# Side-chain swaps in a minibinder against a HEAT repeat protein

The binder covers a broad, largely helical surface of a HEAT repeat protein from Firmicutes bacterium ADurb.Bin300. This surface runs from tyrosines near the N-terminus, across a hydrophobic patch bordered by acidic residues, to a C-terminal stretch bearing arginine and lysines.

The target sequence, possibly one domain of the protein: MIENEKNAYKKYYAENPAALSLKFCNELKELGYEFEVPSQTKGFMPKHKETILPIAIRYYQQAKKDEKNFFLDFFHFKGFDEVIPMLLEDFYSPDTPSLTREFIGETFRLICSEKYIDDYLKILANTELGGQRNSIIALLGKLKSDTAIPLLIAALDEGKNITTNAISALGQYKQPEFRPYFERFLDHENSYYRREAKTALKKLDKQLEKEKKST

The starting minibinder, 91 residues long: MLEKFNNPMDQKQVQMILKLVFPDFFLDPEDEEFDKEKVEEVIKLLKKSFFTKEDAERVIELFKEILDPEEVKKMEEELEKLLEEFLEIIK

In silico complex, binder last:
Amino acid sequence: MIENEKNAYKKYYAENPAALSLKFCNELKELGYEFEVPSQTKGFMPKHKETILPIAIRYYQQAKKDEKNFFLDFFHFKGFDEVIPMLLEDFYSPDTPSLTREFIGETFRLICSEKYIDDYLKILANTELGGQRNSIIALLGKLKSDTAIPLLIAALDEGKNITTNAISALGQYKQPEFRPYFERFLDHENSYYRREAKTALKKLDKQLEKEKKST
Amino acid sequence: MLEKFNNPMDQKQVQMILKLVFPDFFLDPEDEEFDKEKVEEVIKLLKKSFFTKEDAERVIELFKEILDPEEVKKMEEELEKLLEEFLEIIK
């Protein structure tokens, strides 16, 4: 396994000798970090954030579209709030490809910061972004933001994965008054909507049983 | 289409696309409706630092075992759409 990984990177860098990921790895080795393959470098982040994060930010900002995700991966840690302003700038940039914008949204979900809820609400309210908001919907449900509720309810009518994710997000709240929103989808032609509605109702019923036992 | 993504950077991108196609409602191992072992295997594969074509094929196989046929069809359509968008980006 490790030899196959080493060979894959050796071939990649033979074909891409100017790759920023190679320069990044060499910079870490000069600082004394020991690793066999580039994919191992993310593993240093929990204990070495203060040293490596500024470096990863610098390379992320220079990275072309084909290596952008390698550097974005270094931000996939709960509590890495300091990268969020930079990622919001990239999210709003007209030059950012649609798929890259979706990956940035997923990065926001994995950081899971409560400090930027107002920025996430602005993204959700911009319906022209369509499915590029899917990870933000999931994030707002995980945070259980009270201010997100009207926008999540409105998202139920948008269709496609937006509706699916809105059902799931509202289900995380486990609020009895949301029951009609889920029951609306139980007979829907879309099987994802039916599945998410059933799951949301199961979570709600389970929570209500727990609350009755506690009172 | 996975055969078009042979270098480790493209394979990382495929891994992230698979995360987008299979959103949060699916990756909850506490949901008793899903096969817990299969969900845990998907989560483990999607967290790998080095993601191979074989890993991607296994994730897709697991999705097909977990989802209903209608859901599988929709998942495959979304996956193909996102992979085509990625090919256009790296063109």

All structures and binding effects here are predicted by computation, and none is measured. Each trial alters the parent sequence, meaning the best design so far. Residues belong to the binder unless identified as the target's.

## N7→F, D31→N and E85→D

Against the starting design, N7→F with D31→N and E85→D likely loses heavily on binding. Originally, loop residues N7 and D31 rest on target Y12 and T199, respectively, while E85 in helix 4 lies near the like-charged target E102. The variant cannot be placed reliably on the target, so its contacts offer no explanation. The starting design remains the parent sequence.

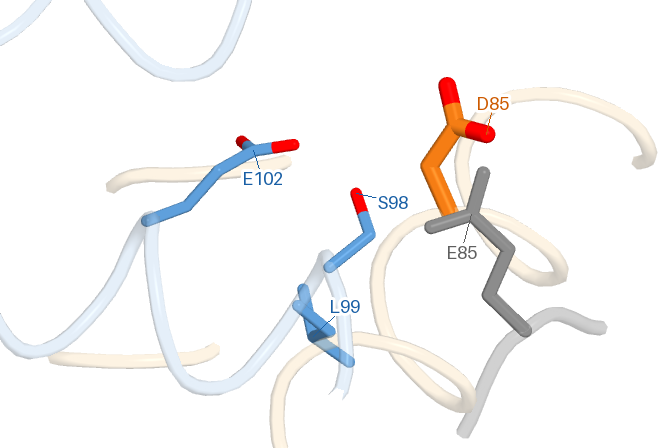
E85→D, overlaid on the earlier pose near target S98, L99 and E102, with the old side chain gray, the new one orange and target residues blue. The close-ups each come from a single predicted structure, whose polar contacts are dashed; a bond that most other predictions lack is treated as absent in the text.

## K12→Q and L82→K

The binder bearing K12→Q and L82→K is predicted to outperform the parent sequence. In helix 1, position 12 exchanges a salt bridge to target D73 for hydrogen bonds with that residue and the backbone of target N69. In helix 4, L82 only grazes target L99 and E102, whereas K82 packs against the first and forms a salt bridge with the second. Lysine's long hydrocarbon stem and charged tip plausibly suit this border between nonpolar and acidic surface. Both swaps are carried forward.

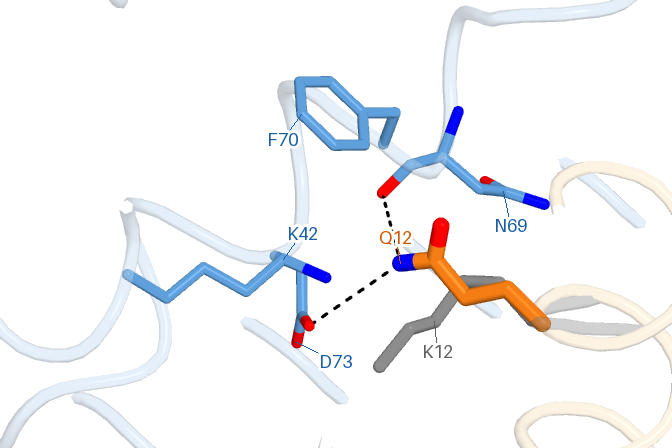
K12→Q beside target N69, F70 and D73.

## E33→Q, S49→N and E78→A

Consider E33→Q, S49→N and E78→A, which together tend to leave predicted binding alone. Loop residue 33 gives up its salt bridge to target K202 and hydrogen-bonds to target T199 and the target R195 backbone. Neighboring E32 takes over the bridge, perhaps compensating. Positions 49 and 78 make little contact before or after. The parent sequence is kept.

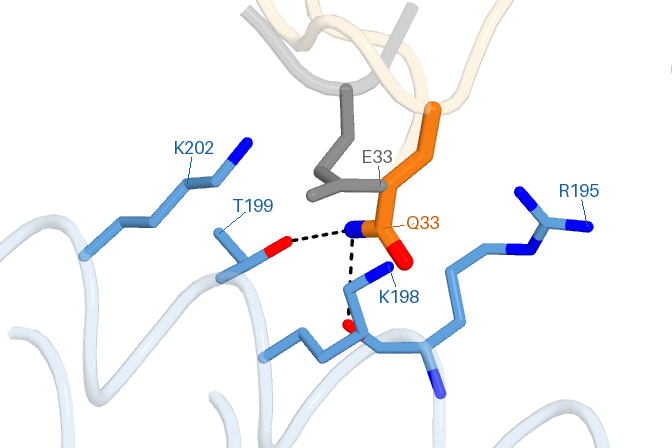
E33→Q among target R195, K198, T199 and K202.

## L20→A and D68→H

With L20→A and D68→H, the modelled complex seems more loosely bound. L20 in helix 1 lies against target F103 and E106, but alanine merely brushes target E102, and I17 also loses target F103. Loop residue H68 gains a hydrogen bond to target R195, apparently too little to offset the lost packing. Neither swap is retained.

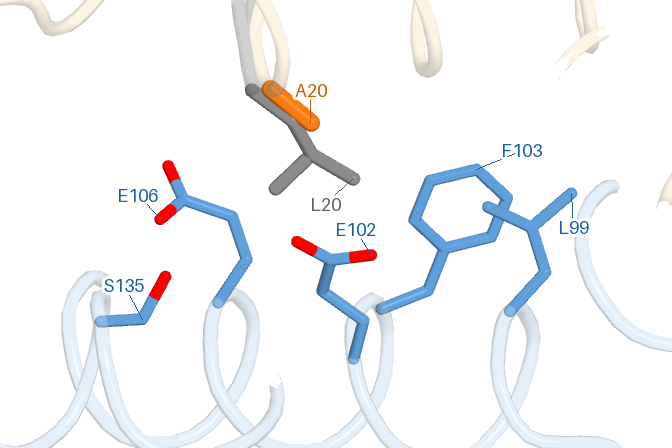
L20→A facing target E102, F103 and E106.

## I66→F and I89→M

If the binder takes on I66→F and I89→M, its predicted engagement with the target will likely be preserved. F66 in helix 3 adds a backbone hydrogen bond to target R195. In helix 4, M89 keeps isoleucine's contacts with target K65 and P97, adding a backbone hydrogen bond to the former, but loses target L99. Gains and losses may cancel, and the parent sequence stands.

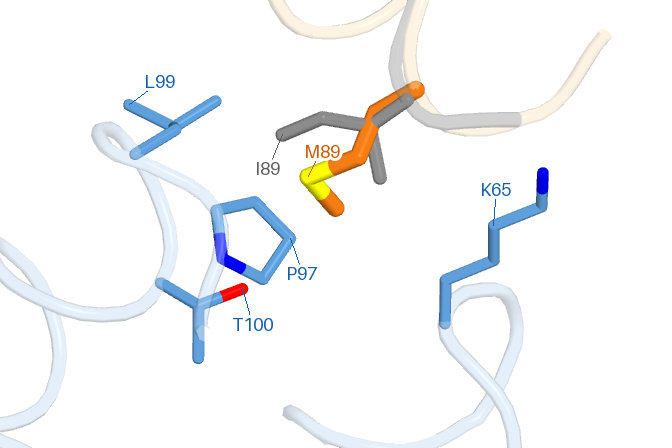
I89→M near target K65, P97 and L99.

## F25→V and F34→L

Against the parent sequence, F25→V with F34→L likely ties on predicted binding. F25 in helix 1 contacts target Y192, R195 and E196, of which valine reaches only the last. Loop residue 34 also lets go of target R195. Both rings therefore appear dispensable, although the swaps are not adopted.

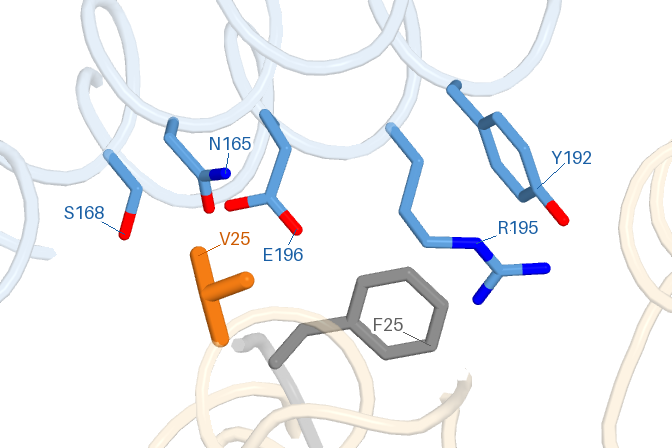
F25→V beside target Y192, R195 and E196.

## D10→E, Q12→K and E76→M

The binder bearing D10→E, Q12→K and E76→M is expected to perform like the parent sequence. Positions 10 and 76 make no lasting target contact in either form, and K12 restores the salt bridge to target D73 in place of glutamine's hydrogen bonds. This tolerated reversal hints that K82 supplies the earlier gain, though no trial isolates it. The parent sequence is unchanged.

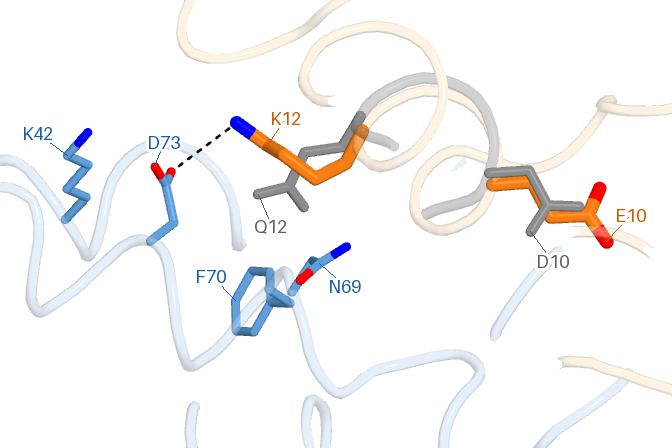
Q12→K and D10→E with target N69, F70 and D73.

## F25→L, E78→K and F86→Y

Consider F25→L, E78→K and F86→Y, which tend to leave computed binding where it is. L25 retains only target E196. In helix 4, K78 gains a hydrogen bond to target N161, while position 86 stays at the fringe of target L99. Elsewhere, E33 gains a salt bridge to target R195 and Q12 loses its bond to target D73, possibly an even exchange. None of the swaps is kept.

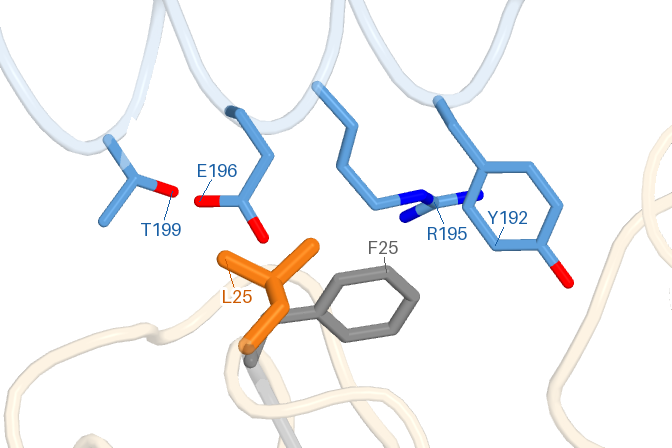
F25→L near target Y192, R195, E196 and T199.

## M9→F, E71→Q and I90→L

With M9→F, E71→Q and I90→L, the predicted complex seems far more loosely bound. F9 in helix 1 keeps methionine's contacts with target Y12 and F70, although P8 slips off that tyrosine, and L90 newly reaches target D66. In helix 4, Q71 still touches target Y192 but lacks glutamate's backbone hydrogen bond to it and salt bridge to target R195. The lost charge is a plausible cause, and the swaps are discarded.

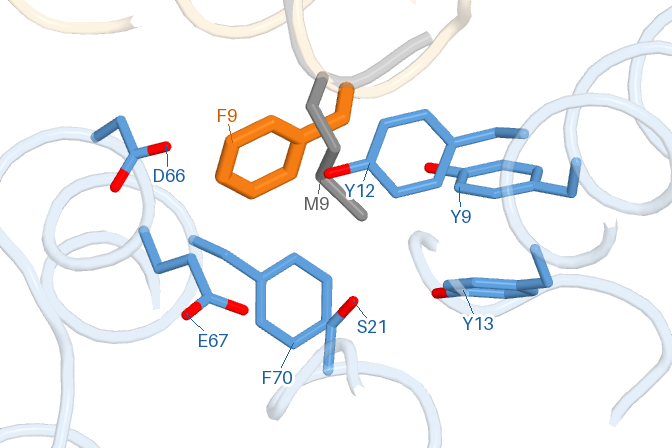
M9→F among target Y9, Y12, Y13 and F70.

## L20→M and E70→M

If the binder takes on L20→M and E70→M, its engagement is expected to be impaired. M20 keeps target F103 but moves from target E106 to E102, and position 70 in helix 4 loses its faint contact around target S191. Flexible methionine may fit the central patch less well than branched leucine, though either swap could be responsible. The parent sequence stays.

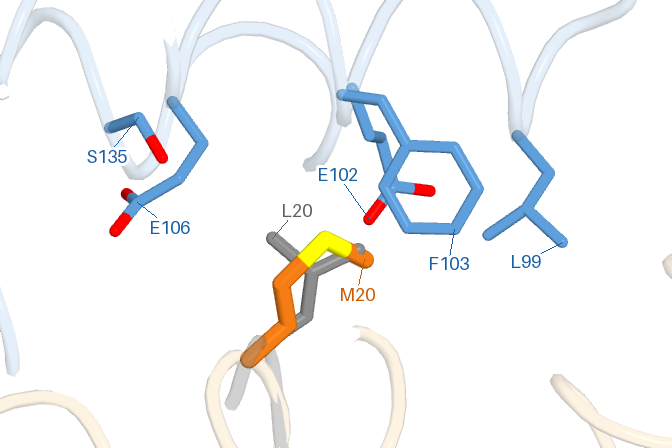
L20→M facing target E102, F103 and E106.

## L20→V, E85→A and F86→V

Against the parent sequence, L20→V with E85→A and F86→V likely loses by a wide margin on predicted binding. V20 no longer reaches target F103. Although V86 settles against target L99, positions 85 and 89 both lose it. Thinner hydrophobic packing probably outweighs any relief from removing the charge of E85 near target E102. The swaps are dropped.

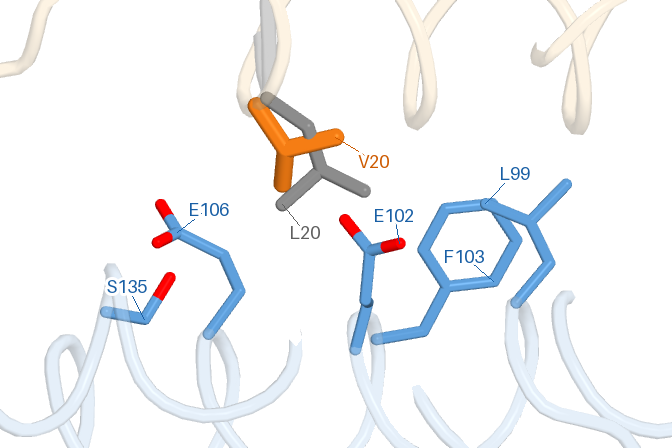
L20→V near target L99, F103 and E106.

## Q12→H and L67→G

The binder bearing Q12→H and L67→G is predicted to match the parent sequence. Histidine, like glutamine, hydrogen-bonds to target D73, suggesting that several donors serve here. Loop residue L67 only skims target Y192 and R195, so glycine has little contact to lose. The parent sequence is retained.

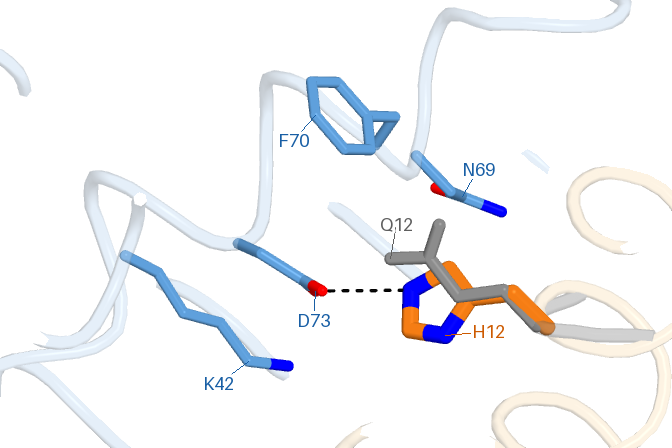
Q12→H beside target N69 and D73.

## F50→R, E70→H and I89→V

Consider F50→R, E70→H and I89→V, which tend to worsen predicted binding. Loop residue F50 covers target E5, A8 and Y9; arginine forms a salt bridge with the first but abandons the others. V89 loses target K65 and L99 while gaining target D66, and H70 meets target S191. The new contacts may not repay the lost nonpolar packing. These swaps are set aside.

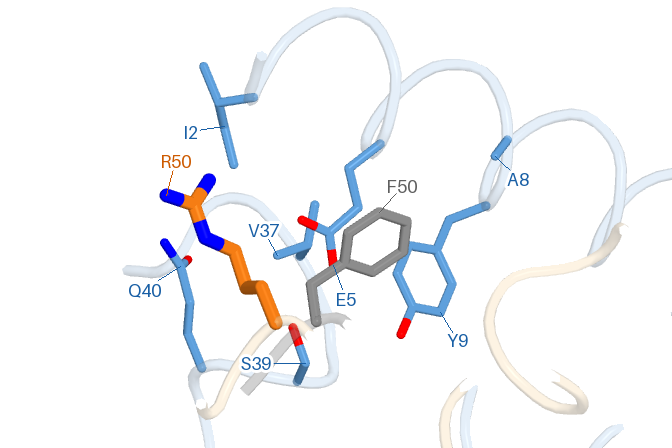
F50→R near target I2, E5, A8 and Y9.

## F25→P and F86→Y

With F25→P and F86→Y, the modelled complex seems just as tightly bound. Proline, like valine and leucine, keeps only target E196, and Y86 again makes marginal contact. Position 25 thus appears to tolerate even a residue that usually disturbs helices. The parent sequence continues unchanged.

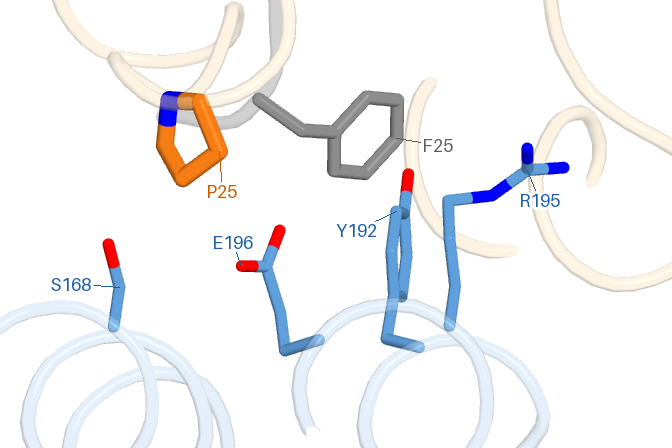
F25→P beside target S168, Y192, R195 and E196.

## N7→Q, E70→V and E71→R

If the binder takes on N7→Q, E70→V and E71→R, its predicted engagement will likely be severely impaired. Q7 still rests on target Y12, and V70 makes no lasting contact. R71 hydrogen-bonds to target N161 but loses the salt bridge to target R195, which it may now repel. The binder shifts, and Q12, Q13 and M16 lose contacts around target N69 and D73. The swaps are rejected.

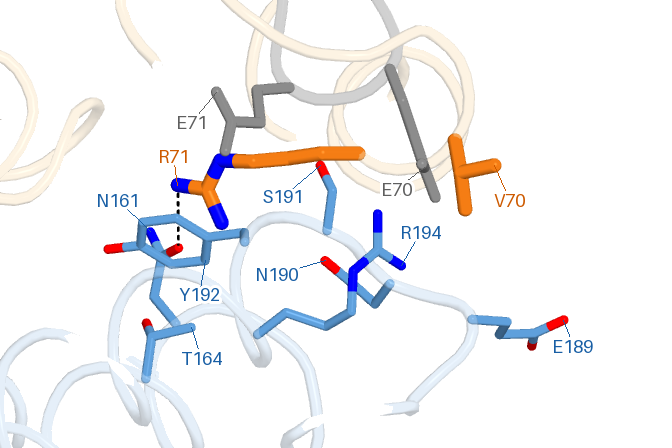
E71→R and E70→V near target N161, S191 and Y192.

## M16→Y, D31→S and E71→Y

Against the parent sequence, M16→Y with D31→S and E71→Y likely loses on computed binding. Y16 in helix 1 keeps target N69 and F103, adding contact with target H76 and a hydrogen bond to target D73. However, S31 loses the hydrogen bond to target T199, and Y71 the salt bridge to target R195, again suggesting that the glutamate matters. The parent sequence stands.

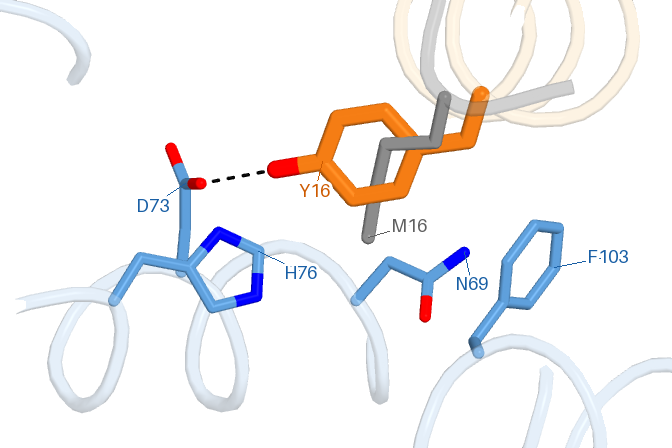
M16→Y among target N69, D73, H76 and F103.

## N7→E and M16→L

The binder bearing N7→E and M16→L is predicted to underperform the parent sequence. E7 stays on target Y12 but brings a negative charge close to target E15. L16 holds target F103 without reaching target N69 as methionine does. Repulsion, shorter reach or both could explain the loss, and neither swap is kept.

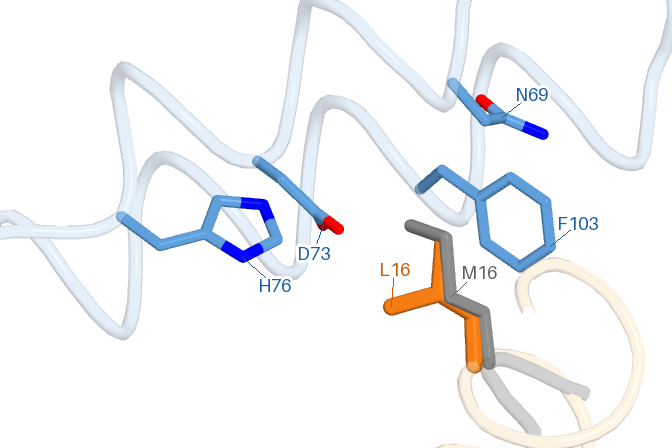
M16→L near target N69 and F103.

## P23→L, D24→N and F25→H

Consider P23→L, D24→N and F25→H, which together tend to improve predicted binding. In helix 1, P23 and D24 scarcely meet the target, whereas L23 lies against target E106 and R109, and N24 contacts target N161 and hydrogen-bonds to target N165. H25 keeps a ring against target Y192, adding a hydrogen bond to it and a backbone hydrogen bond to target R195. Nearby, L27 settles onto target T164, N165 and S168. The segment seems to fit this polar surface more closely, although no single swap can be credited. All three are carried forward.

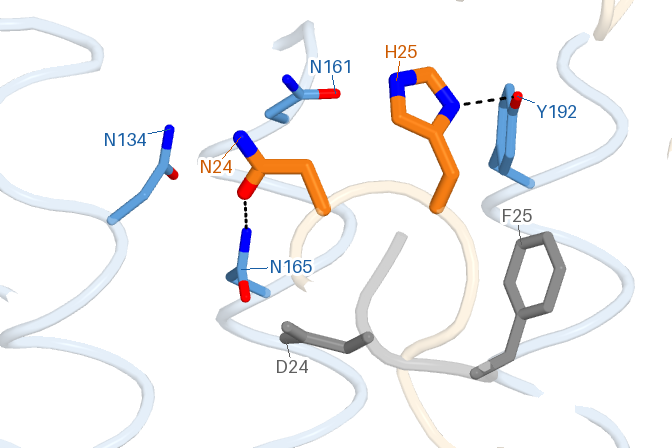
F25→H and D24→N near target N161, N165 and Y192, with the old binder overlaid on the new pose.

## The resulting design

The best design overall combines K12→Q, P23→L, D24→N, F25→H and L82→K. It is predicted to bind better than the starting design, with a confidently modelled interface.

Its sequence: MLEKFNNPMDQQQVQMILKLVFLNHFLDPEDEEFDKEKVEEVIKLLKKSFFTKEDAERVIELFKEILDPEEVKKMEEELEKKLEEFLEIIK

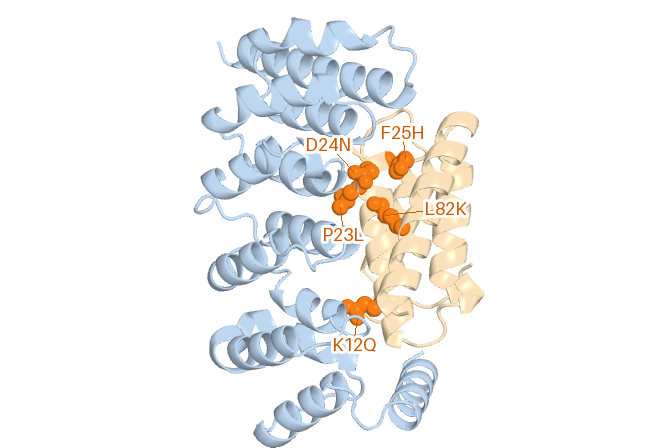
The whole final complex, with the target pale blue, the binder pale orange and side chains that differ from the start as orange spheres.

## What the target favors

Helices 1 and 4 carry most of the interface, though grouped swaps make each position's role an inference. The predictions most consistently favor leucine at 20, against target F103, and glutamate at 71, paired with target R195: every variant replacing either fares worse. They also favor lysine at 82 beside target L99 and E102, and a combination of nonpolar leucine at 23 with hydrogen-bonding asparagine and histidine at 24 and 25. More tentatively, they support methionine at 16, phenylalanine at 50, and isoleucine or methionine at 89. Position 12 accepts glutamine, lysine or histidine opposite target D73.

The predictions argue against shortening the side chains at 20 and 89 over the hydrophobic patch, neutralizing or reversing the charge at 71, and placing an acid at 7 near target E15.